# Design review: a minibinder for a pyridoxamine 5'-phosphate oxidase domain protein

The starting design is a 75-residue minibinder that lays its second and third helices against the target, a pyridoxamine 5'-phosphate oxidase N-terminal domain-containing protein. All structures and binding effects here are model predictions, so experiments might show otherwise.

Target sequence: MAIRPDDLSEAALEFMRVRHLATLTTLRADGSPHVVPVGFTWDPASGLARVITSGSSAKARHAASGRRAVLCQVDGARWLSLEGRSRVLDDPASVADAVERYTLRYRPPRVNPERVVIAIEVDRILGNV

Starting design: DDELKEKLIDLLEKAIEAAKDGDKKETKDLLVEMVEVYDEIEESGNEEEQDKLARLFIRAQQAISKIKIEQQMKQ

This is the structural model for those sequences.
Amino acid sequence: MAIRPDDLSEAALEFMRVRHLATLTTLRADGSPHVVPVGFTWDPASGLARVITSGSSAKARHAASGRRAVLCQVDGARWLSLEGRSRVLDDPASVADAVERYTLRYRPPRVNPERVVIAIEVDRILGNV
Amino acid sequence: DDELKEKLIDLLEKAIEAAKDGDKKETKDLLVEMVEVYDEIEESGNEEEQDKLARLFIRAQQAISKIKIEQQMKQ
């Protein structure tokens, strides 16, 4: 049951606003999936999901190729899957914005000079919240 | 780095213990700390080891979810 990003219920928005982790699936060059735990932030205004990470990480390298990625957040019977095209943002303004959003949801992250942002342009949402 | 790996495992054990104690806030706080330690581990370049630790992390999240469900069934 697919949900358009601009049709999210308040319950779905709250689920992504409160502190929860997710898994991020990215695709390797051979199409195989790579799945790791992440924090993320959702911006309903832009339709972007953002993951902060080091630029040297496997997930960042996979996302830099522009392949699709999926974030899945699960808490008991509630779950949301956010799907879209991934890209990497490394300009200082984008990184600072993502860090600010992360801080509001979670806490200030460690200092990391290598930090980049995996941005997922979400175009499909699945779930039950 | 062996120090970061030991920290991740220690946090994992504490998160499971906090979940068993019903301390939802502490459990969530520990999971956030775990993901930040894991993010730092990813700088090492040893993908095989990173994948093993990610699987352990995810299995811990699944164990915590099971504990929370079982506690809700007791109420």
């Amino acid at each position: 049951m697919a949900i358009r990003p601009d049709d999210l219920s308040e319950a779905a928005l709250e689920f992504m606003r409160v502190r929860h982790l997710a898994t991020l699936t990215t695709l390797r060059a051979d199409g195989s999936p790579h799945v790791v735990p992440v924090g993320f932030t959702w911006d309903p205004a832009s339709g972007l999901a953002r993951v902060i990470t080091s630029g040297s990480s496997a997930k960042a390298r996979h996302a830099a190729s522009g392949r699709r990625a999926v974030l899945c957040q699960v808490d008991g019977a509630r779950w949301l899957s956010l799907e879209g095209r991934s890209r990497v943002l490394d300009d200082p303004a984008s990184v600072a914005d993502a860090v600010e959003r992360y801080t509001l949801r979670y806490r200030p992250p460690r200092v990391n000079p290598e930090r980049v942002v995996i941005a997922i342009e979400v175009d499909r949402i699945l779930g039950n919240v | 780095d062996d120090e970061l790996k030991e920290k991740l495992i220690d946090l994992l054990e504490k998160a499971i213990e906090a979940a068993k104690d019903g301390d939802k806030k502490e459990t969530k706080d520990l999971l956030v700390e775990m993901v930040e330690v894991y993010d730092e581990i990813e700088e090492s370049g040893n993908e095989e080891e990173q994948d093993k630790l990610a699987r352990l992390f995810i299995r811990a999240q699944q164990a915590i979810s099971k504990i929370k469900i079982e506690q809700q069934m007791k109420q």

Binder Leu31, Val35, Tyr38, Ala54, Phe57 and Ile58 cover a hydrophobic patch around target Leu21, Val36, Pro37 and Val38. Around it, acidic binder side chains pair with target Arg19, Arg28, Lys59, Arg61, Arg107 and Arg110. Each round makes replacements in the template, the best binder so far.

1. E47I and F57Y replace a glutamate paired with target Arg61 and a phenylalanine resting on target Leu21 and Pro37. With these, the binder ends up binding far worse in the prediction. No reliable pose emerges; the lost charge pair or a hydroxyl on the hydrophobic patch could be responsible.

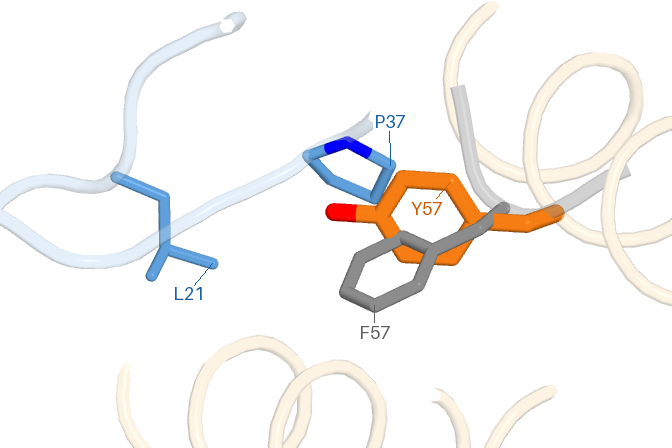
F57Y beside target Leu21 and Pro37, with the old side chain gray, the new one orange and target residues blue. Dashes in these pictures mark polar contacts in a single prediction; the text counts only contacts that most of the models share.

2. E36V alters a glutamate that hydrogen-bonds to target Tyr102 and pairs with Arg107, and E40F alters one lying against target Arg110. The pair seems to hurt predicted binding badly. The binder has no convincing placement, perhaps because hydrophobic groups cannot balance these arginines' charge.

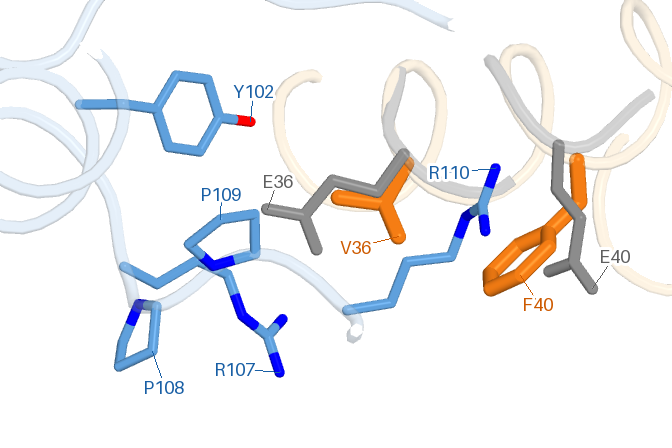
E36V and E40F near target Tyr102, Arg107 and Arg110.

3. V32Y and V35I enlarge two valines, the first among target Arg19, Tyr106 and Arg107, the second on target Leu21 and Val38. Together they make for a far worse modelled binder. Both keep their partners, but hydrogen bonds to target Tyr102 and Thr53 disappear, suggesting that the new shapes displace helix 2.

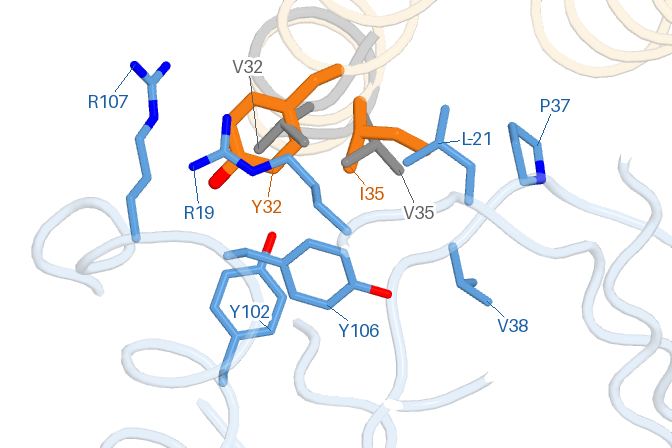
V32Y and V35I among target Arg19, Leu21, Val38, Tyr106 and Arg107.

4. D29G removes an aspartate paired with target Arg19, while D51H replaces one that engages target Arg28 and His34. The computed effect is strongly unfavorable for binding. The pose becomes uncertain, plausibly because two salt-bridging charges are gone and glycine can loosen a helix.

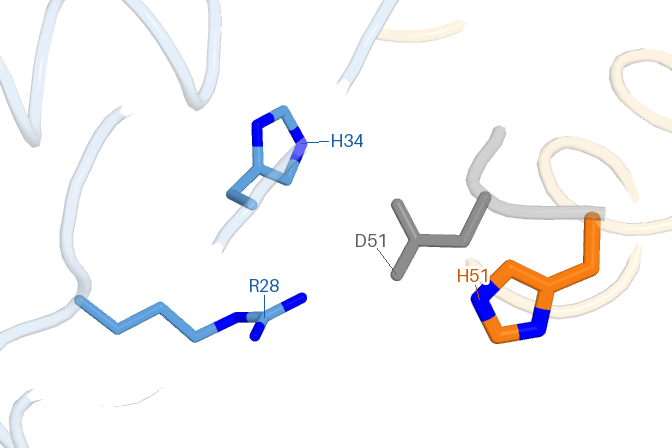
D51H beside target Arg28 and His34.

5. K28W changes a lysine that grazes target Arg19 and His20, and D39N neutralizes an aspartate bonded to target Thr53 and Arg110. They probably leave the binder holding far less tightly, according to the prediction. With no dependable pose, tryptophan's bulk and the missing charge both remain possible causes.

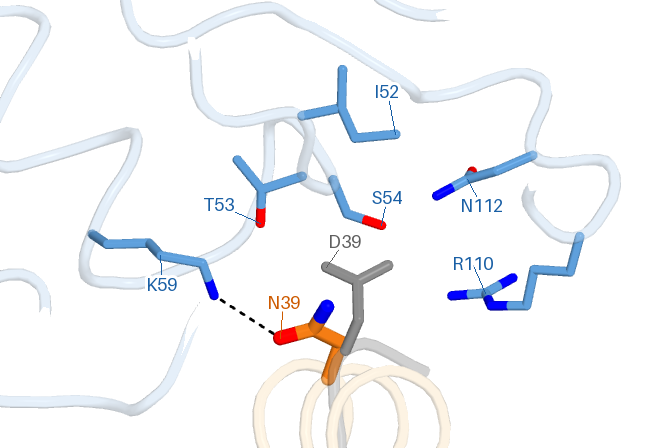
D39N near target Thr53, Lys59 and Arg110.

6. D51E lengthens the aspartate at target Arg28 and His34, and F57Y adds a hydroxyl to the ring on target Leu21 and Pro37. Once both are in place, the binder is predicted to bind far more loosely. Binder Glu51 finds no steady partner, Tyr57 retains only target Pro37, and the salt bridge to target Arg61 goes. Keeping the charge apparently does not preserve the fit.

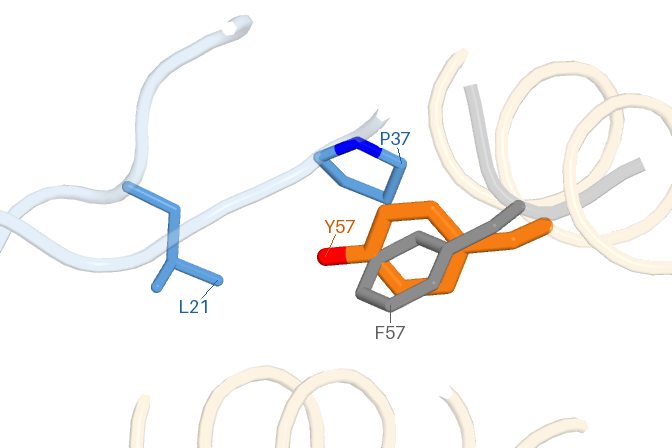
F57Y against target Leu21 and Pro37.

7. E47D shortens the acid paired with target Arg61, and D51N neutralizes the one at target Arg28 and His34. In the model, the binder ends up binding far worse. Its placement is unresolved, which may mean that this end of helix 3 needs reach, charge or both.

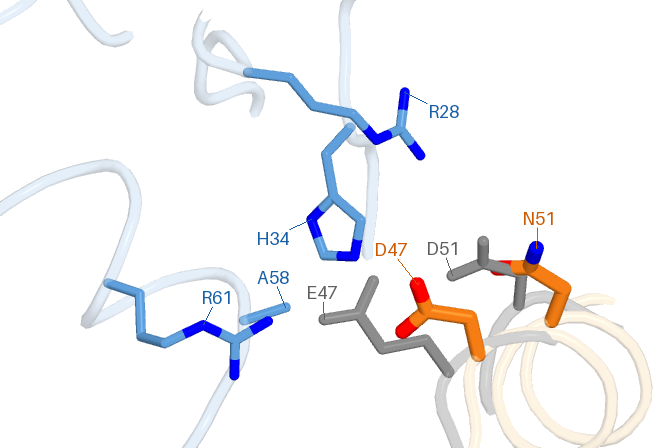
D51N and E47D near target Arg28, His34 and Arg61.

8. F57V and I58V shrink the ring on target Leu21 and Pro37 and the isoleucine spanning target Thr23, Val35, Val36 and Pro37. This appears to hurt predicted binding greatly. Binder Val57 reaches only target Pro37, and Val58 scarcely meets the surface. Helix 2 gains contacts, but these probably cannot offset the poorer hydrophobic coverage.

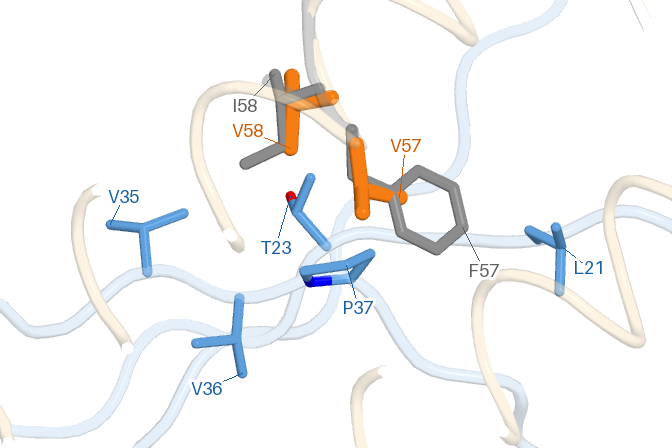
I58V and F57V over target Leu21, Thr23, Val35, Val36 and Pro37.

9. V35A trims the valine on target Leu21 and Val38, and A54D puts an acid where alanine meets target Val36. Against this target, they make for a far worse predicted binder. No trustworthy pose results; lost packing and the cost of burying a charge are both plausible reasons.

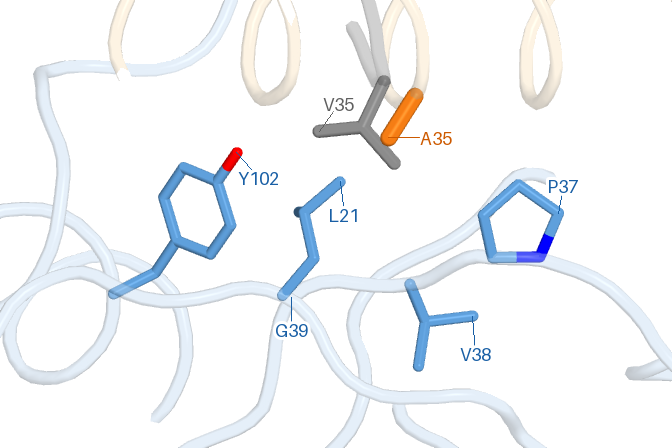
V35A beside target Leu21, Pro37 and Val38.

10. K28E reverses the charge of the lysine skimming target Arg19 and His20, and M73A shortens a methionine with no steady target contact. The computed effect is favorable for binding, and both replacements enter the template. Binder Glu28 now rests against target His20 and hydrogen-bonds to it, although binder Asp39 loses its bond to target Thr53. Ala73 stays off the interface, so an acid suiting this basic loop is the likelier explanation, though neither replacement is tested alone.

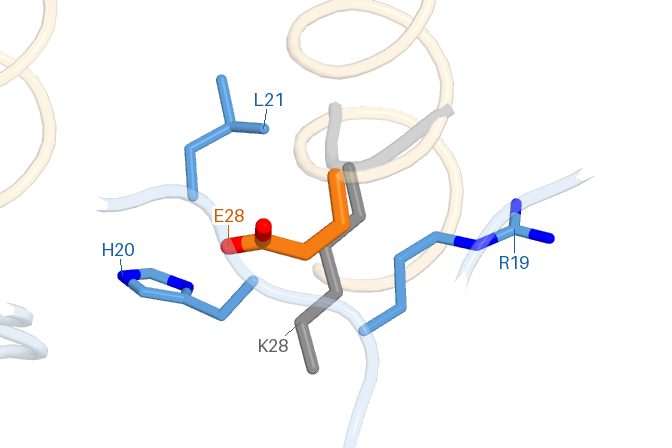
K28E beside target Arg19, His20 and Leu21.

11. E42D shortens a glutamate touching target Ser57 and paired with Lys59, and E43G removes one bonded to target Ser54 and Arg110. They are expected to leave the binder holding far less tightly than the new template. Binder Asp42 keeps both partners and adds a bond to the backbone of target Ala58, but Gly43 makes almost no contact and Glu28 leaves target His20. The missing side chain or glycine's flexibility may be the cause.

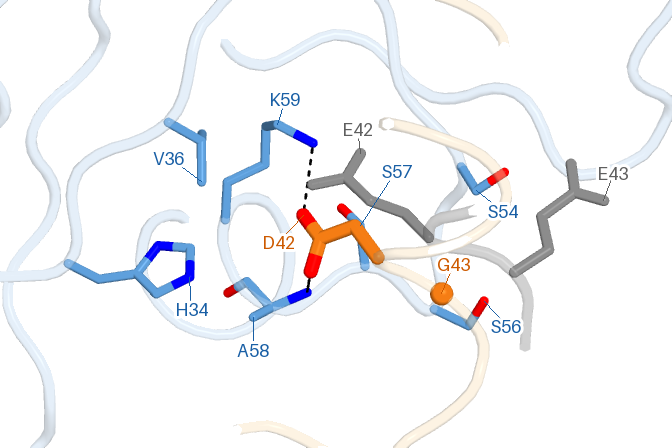
E42D and E43G near target Ser54, Ser57, Ala58 and Lys59.

12. V35K and E47K put lysines in place of the valine on target Leu21 and Val38 and the glutamate paired with target Arg61. Once it carries both, the modelled binder binds far more loosely. Binder Lys35 keeps the packing but brings charge to a hydrophobic surface, while Lys47 sits near target Arg61 and probably repels it.

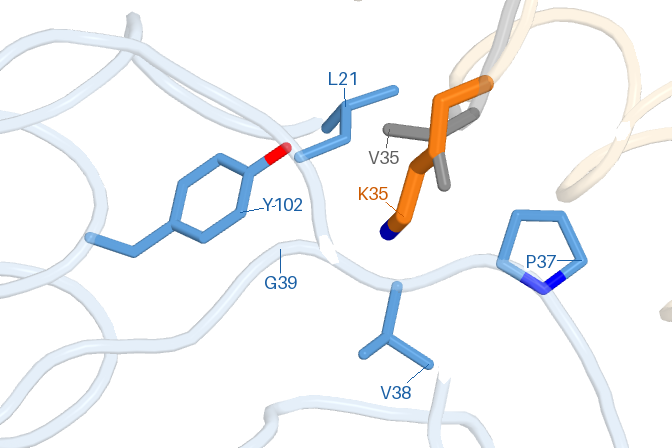
V35K beside target Leu21, Pro37 and Val38.

13. E47K again changes the partner of target Arg61, this time with F57H at the ring covering target Leu21 and Pro37. The binder ends up with far worse predicted binding. No clear pose forms, consistent with charge repulsion, a smaller and more polar ring on the patch, or both.

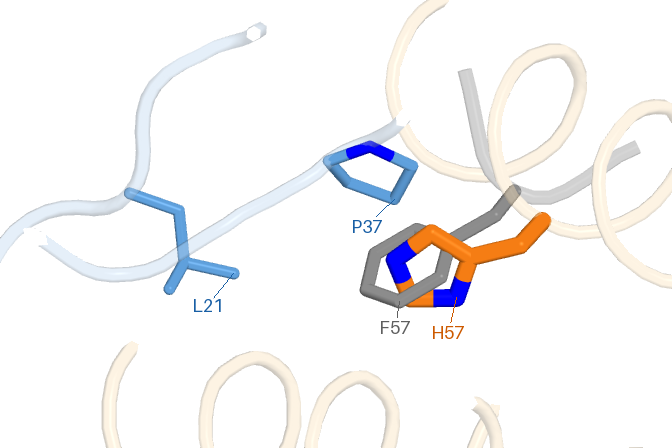
F57H against target Leu21 and Pro37.

14. V35H replaces the valine on target Leu21 and Val38, and E42F the glutamate at target Ser57 and Lys59. The combination seems to hurt computed binding severely. Binder His35 keeps the packing and hydrogen-bonds to the backbone of target Pro37, but Phe42 only brushes target Lys59, and the bond to target His20 disappears. Those losses may outweigh the new contacts.

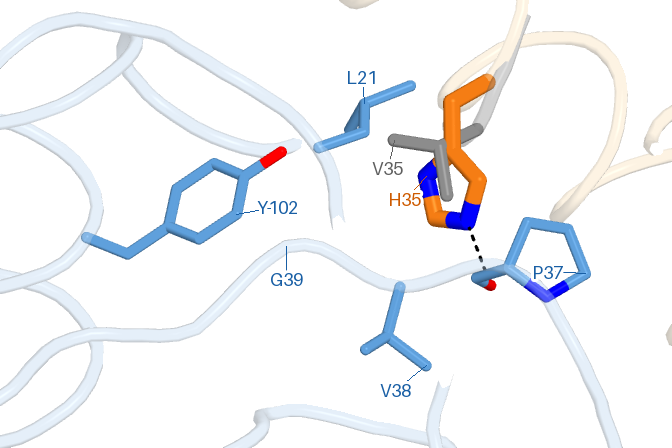
V35H near target Leu21, Pro37 and Val38.

15. V32I extends the valine among target Arg19, Tyr106 and Arg107, and E42V replaces the acid at target Ser57 and Lys59. They make for a far worse binder in the prediction. Binder Ile32 keeps its neighbors, while Val42 retains only target Ser57 and binder Asp39 takes over the Lys59 salt bridge. Binder Glu28 loses its hydrogen bond and Leu31 its packing, hinting that helix 2 shifts.

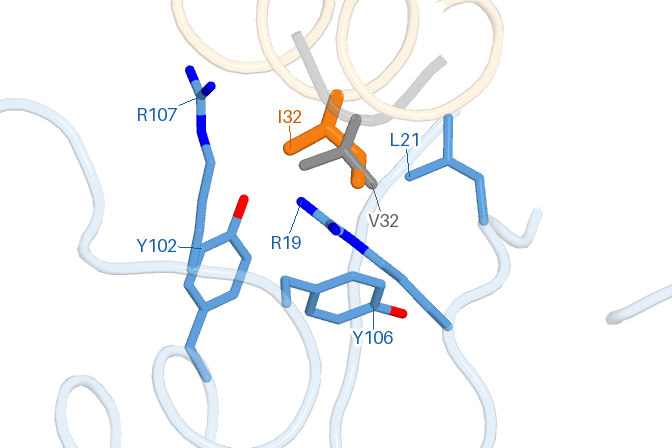
V32I among target Arg19, Tyr106 and Arg107.

16. E28K restores lysine where glutamate bonds to target His20, and E40I replaces the glutamate lying against target Arg110. The predicted effect is unfavorable for binding. Binder Lys28 leans on target Arg19 without the His20 bond, while Ile40 still touches target Arg110. This fits a preference for an acid at binder position 28, though E40I may share the blame.

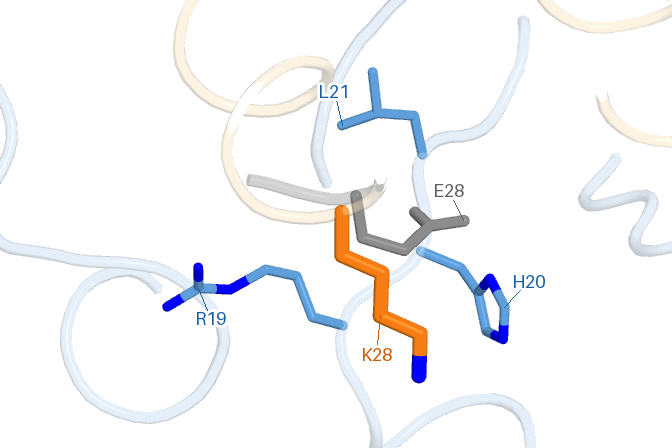
E28K beside target Arg19, His20 and Leu21.

17. V32I returns to the valine among target Arg19, Tyr106 and Arg107, now with E42Y at the glutamate paired with target Lys59. In the model, they probably leave the binder attached far less tightly. There is no reliable pose to explain why, though crowding or the lost salt bridge could contribute.

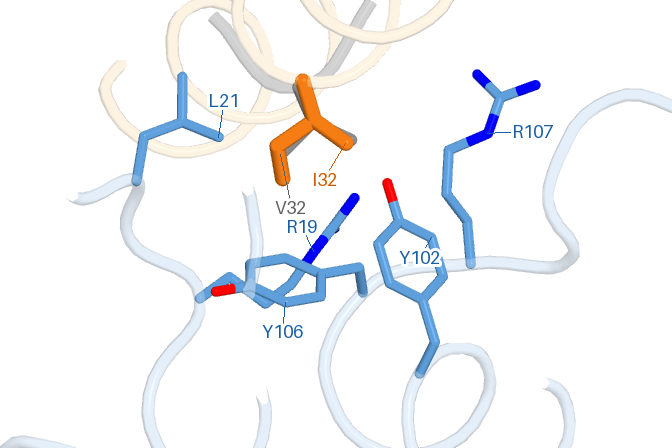
V32I near target Arg19, Tyr106 and Arg107.

18. K24R changes a lysine with no steady target contact, and V35L lengthens the valine on target Leu21 and Val38. Once both are made, the binder is predicted to bind more tightly, and they join the template. Binder Arg24 just grazes target Val18, and Leu35 keeps valine's partners, while binder Tyr38 leaves target Val36 and Asp39 loses its bridge to target Arg110. These contacts do not explain the gain. Leucine may fill the space better than valine or isoleucine, which branch closer to the backbone, but K24R could also contribute.

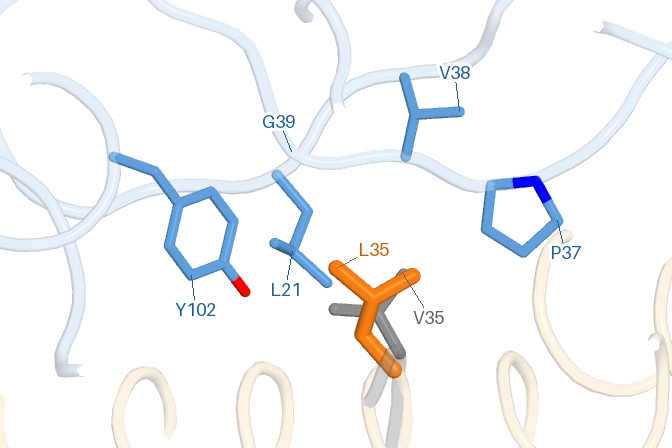
V35L beside target Leu21, Pro37 and Val38.

The best design overall carries K24R, K28E, V35L and M73A, and is predicted to bind far better than the start, with a confidently modelled interface.

Final design: DDELKEKLIDLLEKAIEAAKDGDRKETEDLLVEMLEVYDEIEESGNEEEQDKLARLFIRAQQAISKIKIEQQAKQ

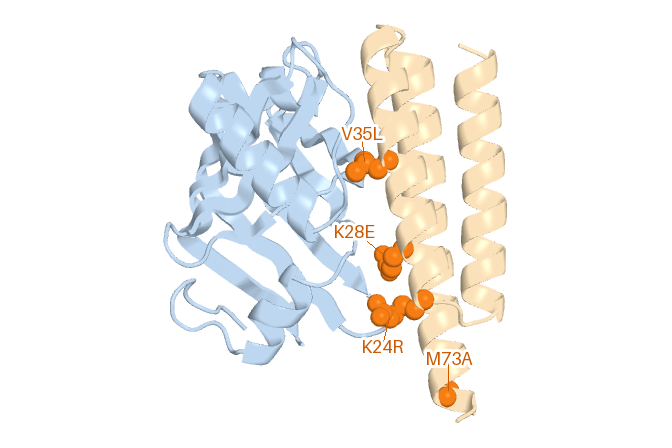
The whole final complex, with the target pale blue, the binder pale orange and side chains that differ from the start as orange spheres.

The predictions favor a closely fitted hydrophobic center, although paired replacements make each single-position preference an inference. Binder Leu31, Leu35 and Phe57 cover target Leu21, binder Tyr38, Phe57 and Ile58 surround target Pro37, and binder Ala54 meets target Val36. Position 35 does best with leucine, while variants carrying alanine, isoleucine, lysine or histidine fare poorly. Position 32 does best with its compact valine, and position 57 with phenylalanine.

Around that center, the predictions favor acids of the appropriate length. On helix 2, binder Glu28 engages target His20, Asp29 meets Arg19, Glu36 meets Arg107, Glu40 meets Arg110, Glu42 meets Lys59, and Glu43 meets Ser54 and Asn112. On helix 3, binder Glu47 and Asp51 engage target Arg61 and His34, while binder Lys68 supplies the opposite charge for target Asp75. The predictions argue against neutralizing, reversing or resizing these acids, introducing glycine into helix 2, shrinking the central side chains, or placing polar groups on the hydrophobic patch.